The target was methylated-DNA--protein-cysteine methyltransferase from Gammaproteobacteria.

Target sequence: MSNSSQHKEAIYLALMTIPAGKVVTYGELARLAGLPGAARLAGTLMAGLSENTALPWHRVINAQGRISLPENSPARNMQQTRLEAEGVIFERGKINLRIYSYNAEPTRSNTHKK

Starting antibody Fv, with heavy (HC) and light (LC) chains each numbered sequentially: VH: QVQLQESGPGLVKPSETLSLTCTVSGFSINSALWHWVRQAPGKGLEWLGVILGDLVSNYNTPFTSRLTISVDTSKNQFSLKLSSVTAADTAVYYCAREDYDYFDHWGQGTLVTVSS VL: EIVLTQSPDFQSVTPKEKVTITCRASQSVDSHLHWYQQKPDQSPKLLIKHASTLVSGIPSRFSGSGSGTDFTLTINSLEAEDAATYYCQQWYGGLSTFGQGTKLEIK

Structure prediction before any mutation:
């Protein structure tokens, strides 16, 4: 398995573990995946997910507590709507990370690889 | 409406591989997290693992060396293979759909007996 | 691994009684705790999601409460059709576990 494939899989596994009503930053997602410092990779992978993925990409936000997507994009509105349905409150477009941040140990992979 | 149906052999010999398929209708296999859960006779529910397409899978710790979950998108199916089975693997096997955090649709279950 | 422990394992109850089933998690799962009903020879059916949200179509006599480690399923006026085994379930940290089950019988 290549390092790139291992990193992608680790980030998707970490993403799958984030519970409803909680958020992480891109840097926190990378840390949860065991890849501290890989925030840009996490961002690239979130952007590459299919429109109707079951992975909770909407729970990933920037370090300022804001949605990174452009204000006029349908995807930004979708992300905000999904978070609000999970009980996350926005104040002036910002999420209070002290309330909503998911604090967990880095995720270990349990996948059996061939 | 979403329906899940397990299929596969009901009898497997010890040391062989248990193989089951869940056929999904009314929903795209690529758009949800799909689970296998089993229940030994007279016992409780035991979670086995989860898969989303070819992107990610995760298995319950005791099964990491024996369990493989895979997806066939062209048939809208996902499958379970459990190698080196013993009588302890005798159970009703369920497939289930996760919608965000909980299992909202279940198959009817299929009994698999491990016996010589 | 997060262990879920239910209490009681078994209860024989009279119709119209209030029944309380508890589920304790070995570590906090916040509100990511769900309840299922399983009748004999049937698949599990979701009753309560996220600790306290009643699923559409489930009778209002069912309710759930709790957060963190201690959760309760309540049936306020038991009906004969409620004879079943009840399971709590969590998905926190990428691994799911079930409680051992609580079997209710009707006298």
């Amino acid at each position: 398995m290549s390092n790139s494939s291992q990193h992608k899989e680790a980030i998707y596994l970490a993403l799958m573990t984030i519970p409803a009503g909680k958020v992480v930053t891109y840097g926190e997602l990378a840390r949860l995946a065991g890849l501290p410092g890989a925030a840009r990779l996490a961002g690239t992978l979130m952007a590459g997910l299919s429109e109707n993925t079951a992975l909770p990409w909407h729970r990933v936000i920037n370090a300022q507590g804001r949605i990174s997507l452009p204000e006029n994009s349908p995807a930004r509105n979708m992300q905000q709507t999904r978070l609000e349905a999970e009980g996350v409150i926005f104040e002036r477009g910002k999420i209070n990370l002290r309330i909503y941040s998911y604090n967990a140990e880095p995720t270990r992979s349990n996948t059996h690889k061939k | 409406q979403v329906q899940l149906q397990e299929s596969g052999p009901g009898l497997v010999k010890p040391s062989e591989t248990l193989s089951l398929t869940c056929t999904v209708s009314g929903f795209s296999i690529n758009s949800a997290l799909w689970h296998w859960v089993r229940q030994a006779p007279g016992k409780g529910l035991e979670w086995l693992g989860v898969i989303l397409g070819d992107l990610v899978s995760n298995y319950n710790t005791p099964f990491t060396s024996r369990l493989t979950i895979s997806v066939d998108t062209s048939k809208n199916q996902f499958s379970l293979k459990l190698s080196s089975v013993t009588a302890a693997d005798t159970a009703v096997y369920y497939c289930a759909r996760e919608d965000y955090d909980y299992f909202d649709h279940w198959g009817q279950g299929t009994l698999v007996t491990v016996s010589s | 691994e997060i262990v879920l422990t239910q209490s009681p394992d078994f209860q024989s109850v009279t119709p119209k009684e209030k029944v309380t089933i508890t589920c304790r998690a070995s570590q906090s799962v916040d509100s990511h705790l769900h309840w299922y009903q399983q009748k004999p020879d049937q698949s599990p059916k979701l009753l309560i999601k996220h600790a306290s949200t009643l699923v559409s179509g489930i009778p209002s006599r069912f309710s759930g409460s709790g957060s963190g480690t201690d959760f309760t399923l309540t049936i306020n006026s038991l009906e004969a059709e409620d004879a079943a085994t009840y399971y709590c379930q969590q998905w926190y940290g990428g691994l799911s576990t079930f409680g051992q089950g609580t079997k209710l019988e009707i006298k």

All structures and binding outcomes below were computed predictions, not measurements.

## Trial 1

HC L55I + LC W91K was predicted to stabilize the complex and became the working design. In CDR-H2, HC Ile55 rested against target Tyr12, as leucine had. In CDR-L3, LC Trp91 had packed against target Met16, which lysine only grazed, while HC Tyr100 gained contact with target Glu86. These contacts did not clearly explain the gain, and neither edit could be credited alone.

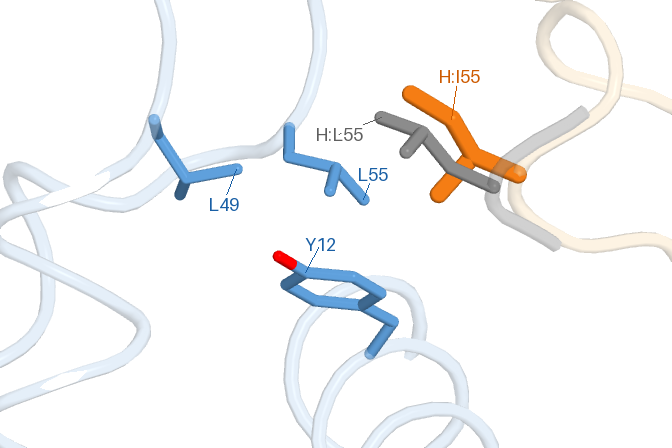
HC L55I near target Tyr12, Leu49 and Leu55, with the old side chain gray, the new one orange and target residues blue. In every panel, a dashed line is a polar contact in that particular model; the discussion ignores those that don't recur across predictions.

## Trial 2

LC D30Y + H32I was expected to reduce affinity and was dropped. In CDR-L1, LC Asp30 had formed a salt bridge with target Lys22, and LC His32 had touched target Ala20 and hydrogen-bonded to its backbone. The variant could not be placed reliably, but tyrosine lacks the charge and isoleucine the polar atoms that those bonds require.

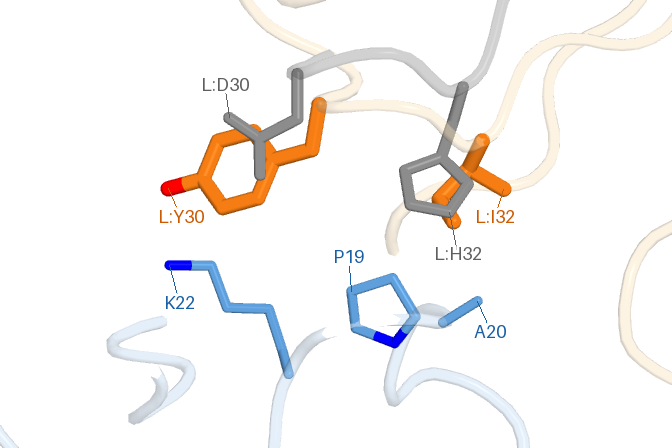
LC D30Y + H32I with target Pro19, Ala20 and Lys22.

## Trial 3

The calculation strongly disfavored HC L52E + LC L95E, which was discarded. HC Leu52 had nestled against target Ala54 and Leu55, whereas LC Leu95 had only brushed target Asn110. No dependable pose emerged. Burying a carboxylate against those nonpolar residues was a plausible cost, although the edits were not separated.

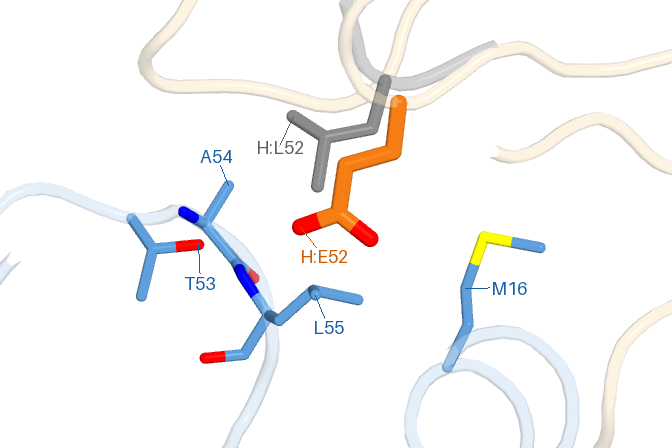
HC L52E, overlaid on the earlier pose, with target Met16, Thr53, Ala54 and Leu55.

## Trial 4

HC S31G left predicted affinity about the same and was not kept. The CDR-H1 serine had skimmed target Asn52 and Ala54, and glycine retained only the faint Ala54 contact. The hydroxyl apparently contributed little.

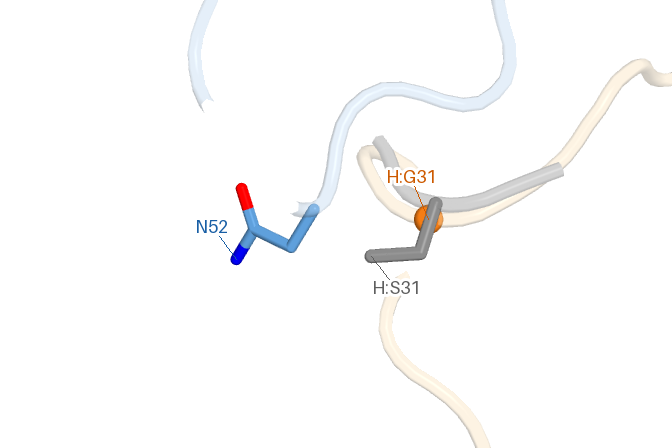
HC S31G beside target Asn52.

## Trial 5

HC S57R + LC G94E was predicted to destabilize the complex severely and was dropped. HC Ser57 had lightly touched target Leu13, Met16 and Thr111, and LC Gly94 had grazed target Thr17. Long, charged side chains may not have fitted these spots, but without a reliable pose the cause remained uncertain.

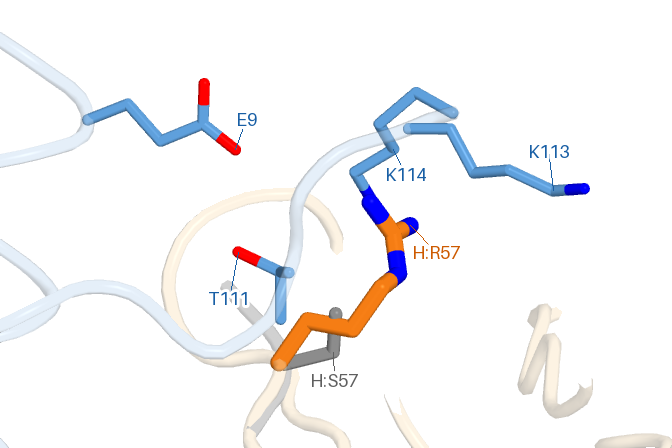
HC S57R, overlaid on the earlier pose, with target Glu9, Thr111, Lys113 and Lys114.

## Trial 6

LC H32N was expected to enhance affinity greatly and joined the working design. Like histidine, asparagine touched target Ala20 and hydrogen-bonded to its backbone. The differences lay elsewhere: HC Tyr100 left target Glu86, settled against target Pro56 and His58, and hydrogen-bonded to target Arg82, while HC Leu52 lost its packing with target Ala54. The smaller amide may have preserved the local bond while letting CDR-H3 seat better.

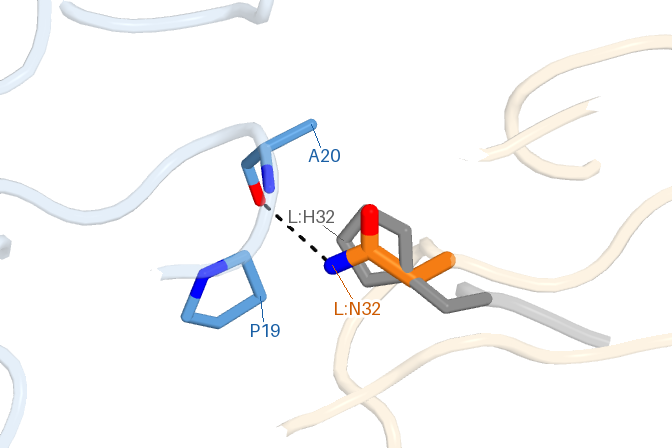
LC H32N with target Pro19 and Ala20.

## Trial 7

With HC S31I + V56P, the design was expected to be a weaker binder, and neither edit was kept. HC Ile31 turned faint contacts into packing with target Asn52 and a backbone-to-backbone hydrogen bond with target Ala54. However, HC Val56 had covered target Leu13 and Met16, whereas proline met target Glu9 and Thr111. HC Asn58 also lost Leu13. Withdrawal from this hydrophobic helix face probably outweighed the new contacts.

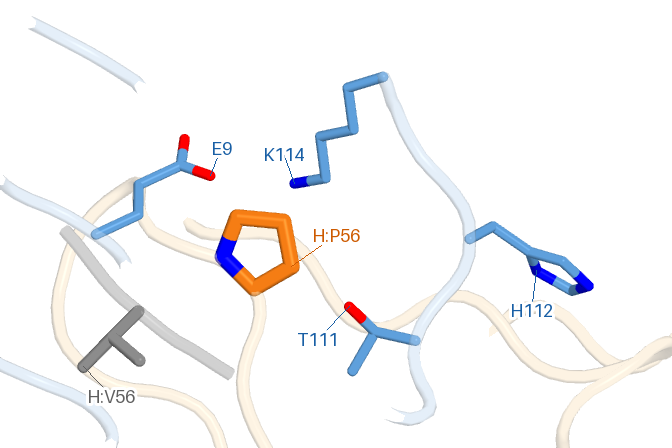
HC V56P, with the old binder overlaid on the new pose, near target Glu9, Thr111, His112 and Lys114.

## Trial 8

HC N58G was disfavored by the calculation and set aside. The CDR-H2 asparagine had leaned on target Leu13 and hydrogen-bonded to the backbone of target Asn110. Glycine kept only a marginal Asn110 contact, suggesting that the side chain mattered as a link between the target's helix and its C-terminal loop.

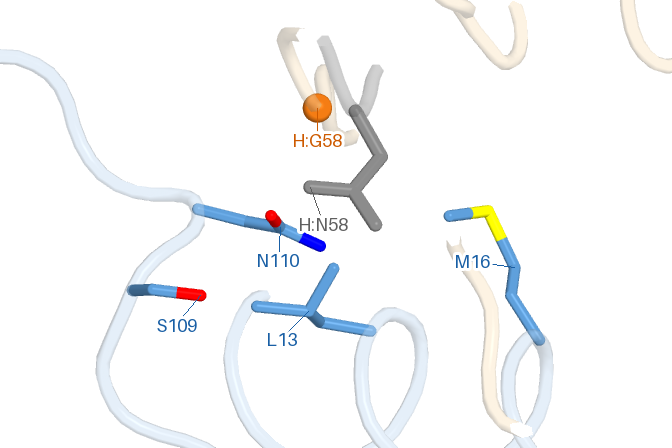
HC N58G with target Leu13, Met16, Ser109 and Asn110.

## Trial 9

Predicted stability was essentially unchanged by HC S31N, so the working design kept serine. Light contacts with target Asn52 and Ala54 gave way to a main-chain hydrogen bond with Ala54. At this apparently peripheral site, the bond may merely have replaced one with water.

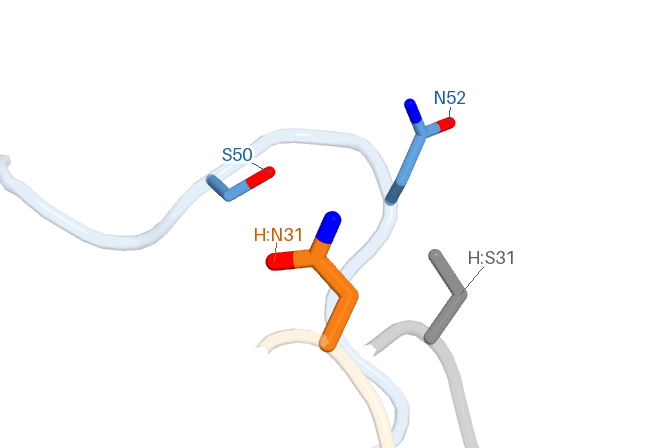
HC S31N with target Ser50 and Asn52.

## Trial 10

HC I29V + Y59H was favored by the calculation and carried forward. Neither residue at HC position 29 made steady target contact. HC His59 retained tyrosine's packing against target Asn110 and Thr111 and the bond from its own backbone to Asn110, and its ring added a hydrogen bond to the Asn110 backbone. Framework HC Thr61 also bonded to Asn110, although packing was lost at target Arg82 and Ala20. The richer polar network was the likely benefit, but an indirect effect of HC Val29 could not be excluded.

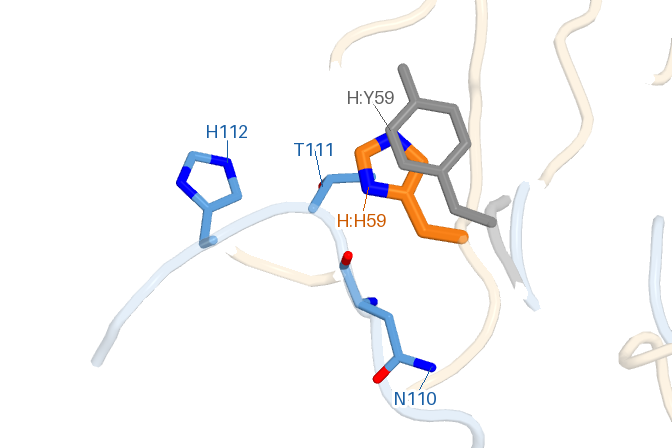
HC Y59H with target Asn110, Thr111 and His112.

## Trial 11

HC H59Y + LC D30G was expected to reduce affinity sharply and was discarded. Tyrosine lost histidine's hydrogen bonds and scarcely reached target Asn110, and HC Thr61 lost its bond there too. Glycine removed the salt bridge from LC Asp30 to target Lys22. New bonds from HC Leu67 and Thr68 to target His112 apparently could not make up for weakening two separate polar sites.

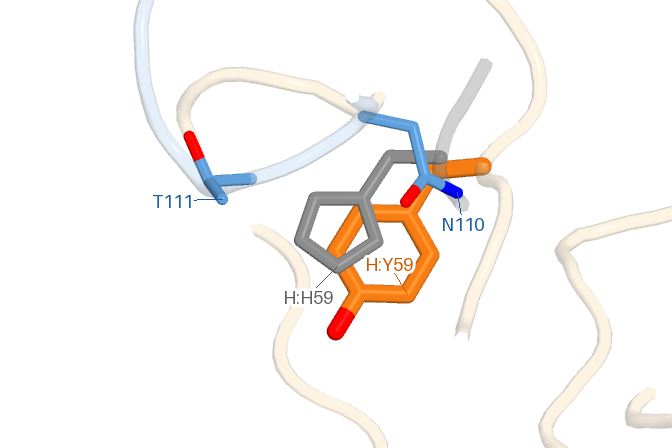
HC H59Y with target Asn110 and Thr111.

## Trial 12

HC N58L was predicted to destabilize the complex and was not kept. Leucine lost asparagine's packing with target Leu13 and its bond to the target Asn110 backbone, only skimming target Thr107, Arg108 and Asn110. HC His59 and Thr61 each lost a bond to Asn110 as well. Nonpolar bulk seemed a poor substitute for the amide.

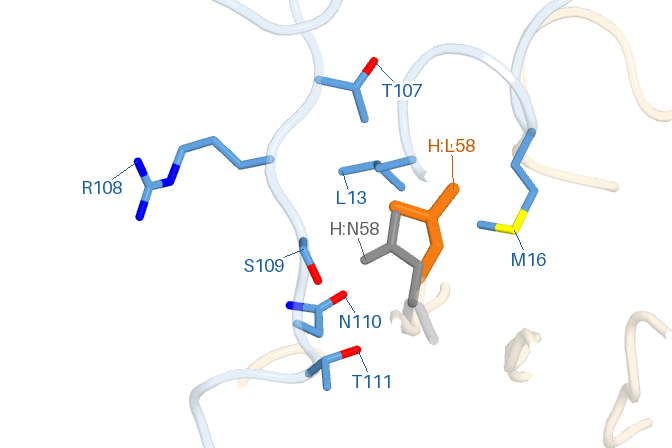
HC N58L with target Leu13, Met16 and Thr107 through Thr111.

## Trial 13

A much weaker binder was expected from HC D101Y + LC G94R, which was dropped. In CDR-H3, HC Asp101 had formed a salt bridge with target Arg59 and a hydrogen bond to the target Ala20 backbone. Tyrosine could not supply that charge, and arginine may have crowded target Thr17, which LC Gly94 had grazed. The pose was too uncertain to confirm either explanation.

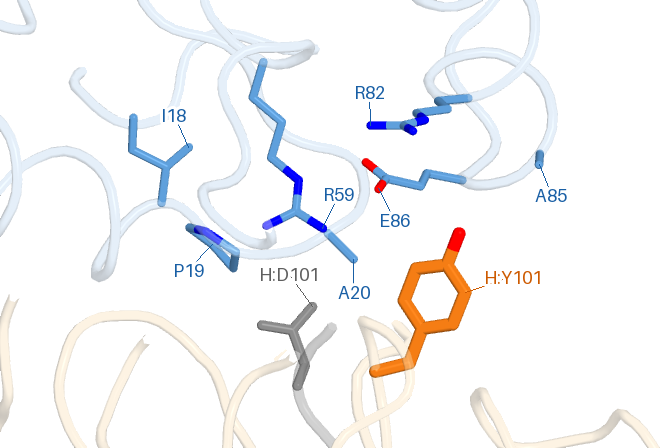
HC D101Y with target residues including Ala20, Arg59, Arg82 and Glu86.

## Trial 14

HC H59Y + D101G was heavily disfavored by the calculation, leaving the working design unchanged. Tyrosine still lay against target Asn110, but the hydrogen bonds to it from HC positions 58, 59 and 61 disappeared. Glycine gave up aspartate's links to target Ala20 and Arg59, and HC Tyr100 lost target Pro56. Either edit, or both, could have driven the decline.

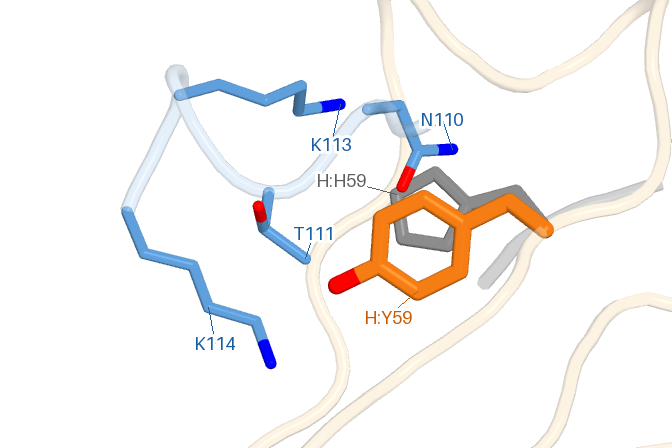
HC H59Y with target Asn110, Thr111, Lys113 and Lys114.

## Trial 15

HC N58T was expected to reduce affinity greatly and was discarded. Threonine only brushed target Leu13 and lacked asparagine's bond to target Asn110. HC His59 lost both of its Asn110 bonds, and target Met16 met HC Leu52 instead of HC Val56. Together with glycine and leucine, this suggested that the site needed the amide's reach and geometry, beyond polarity alone.

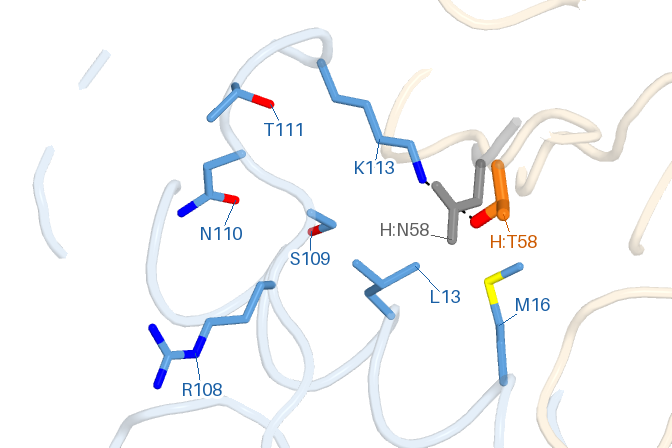
HC N58T with target residues including Leu13, Met16, Asn110 and Thr111.

## Final design

The best design came from trial 10 and carried HC I29V + L55I + Y59H and LC H32N + W91K. It was expected to be a far stronger binder than the start, with a confidently modelled interface.

Final sequence: VH: QVQLQESGPGLVKPSETLSLTCTVSGFSVNSALWHWVRQAPGKGLEWLGVILGDIVSNHNTPFTSRLTISVDTSKNQFSLKLSSVTAADTAVYYCAREDYDYFDHWGQGTLVTVSS VL: EIVLTQSPDFQSVTPKEKVTITCRASQSVDSNLHWYQQKPDQSPKLLIKHASTLVSGIPSRFSGSGSGTDFTLTINSLEAEDAATYYCQQKYGGLSTFGQGTKLEIK

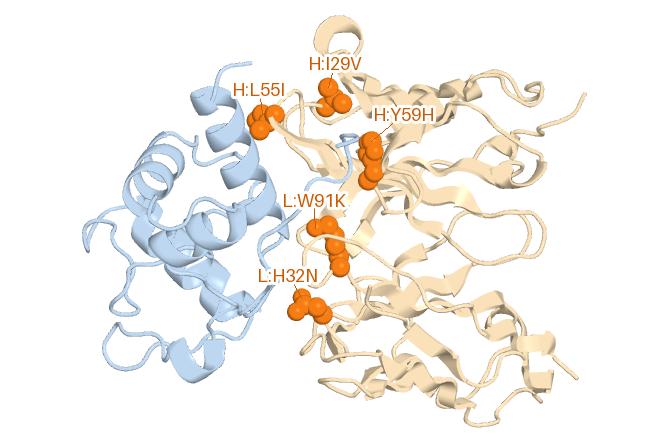
The final complex, with the target pale blue, the binder pale orange and side chains that differ from the start as orange spheres.

The predictions favored a hydrophobic center flanked by polar anchors. Aliphatic HC Leu33, Val50, Ile55 and Val56 covered target Tyr12, Leu13 and Met16, and HC Leu52 met target Leu55. Aromatic rings extended the surface, with HC Tyr100 against target Pro56 and His58 and bonded to Arg82, and LC Tyr92 against target Pro19 and Tyr102.

Around target Asn110, the calculation preferred hydrogen-bonding side chains: HC Asn58, best supported by single edits, along with HC His59 and Thr61. It also favored a small amide at LC position 32 for the target Ala20 backbone, and designs that kept LC Asp30 and HC Asp101 opposite target Lys22 and Arg59.

Glycine or asparagine at HC position 31 made little difference. The predictions argued against replacing HC Asn58 and, on the evidence of paired edits only, against removing either aspartate, placing proline at HC position 56, or adding long charged side chains at HC positions 52 and 57 or LC positions 94 and 95.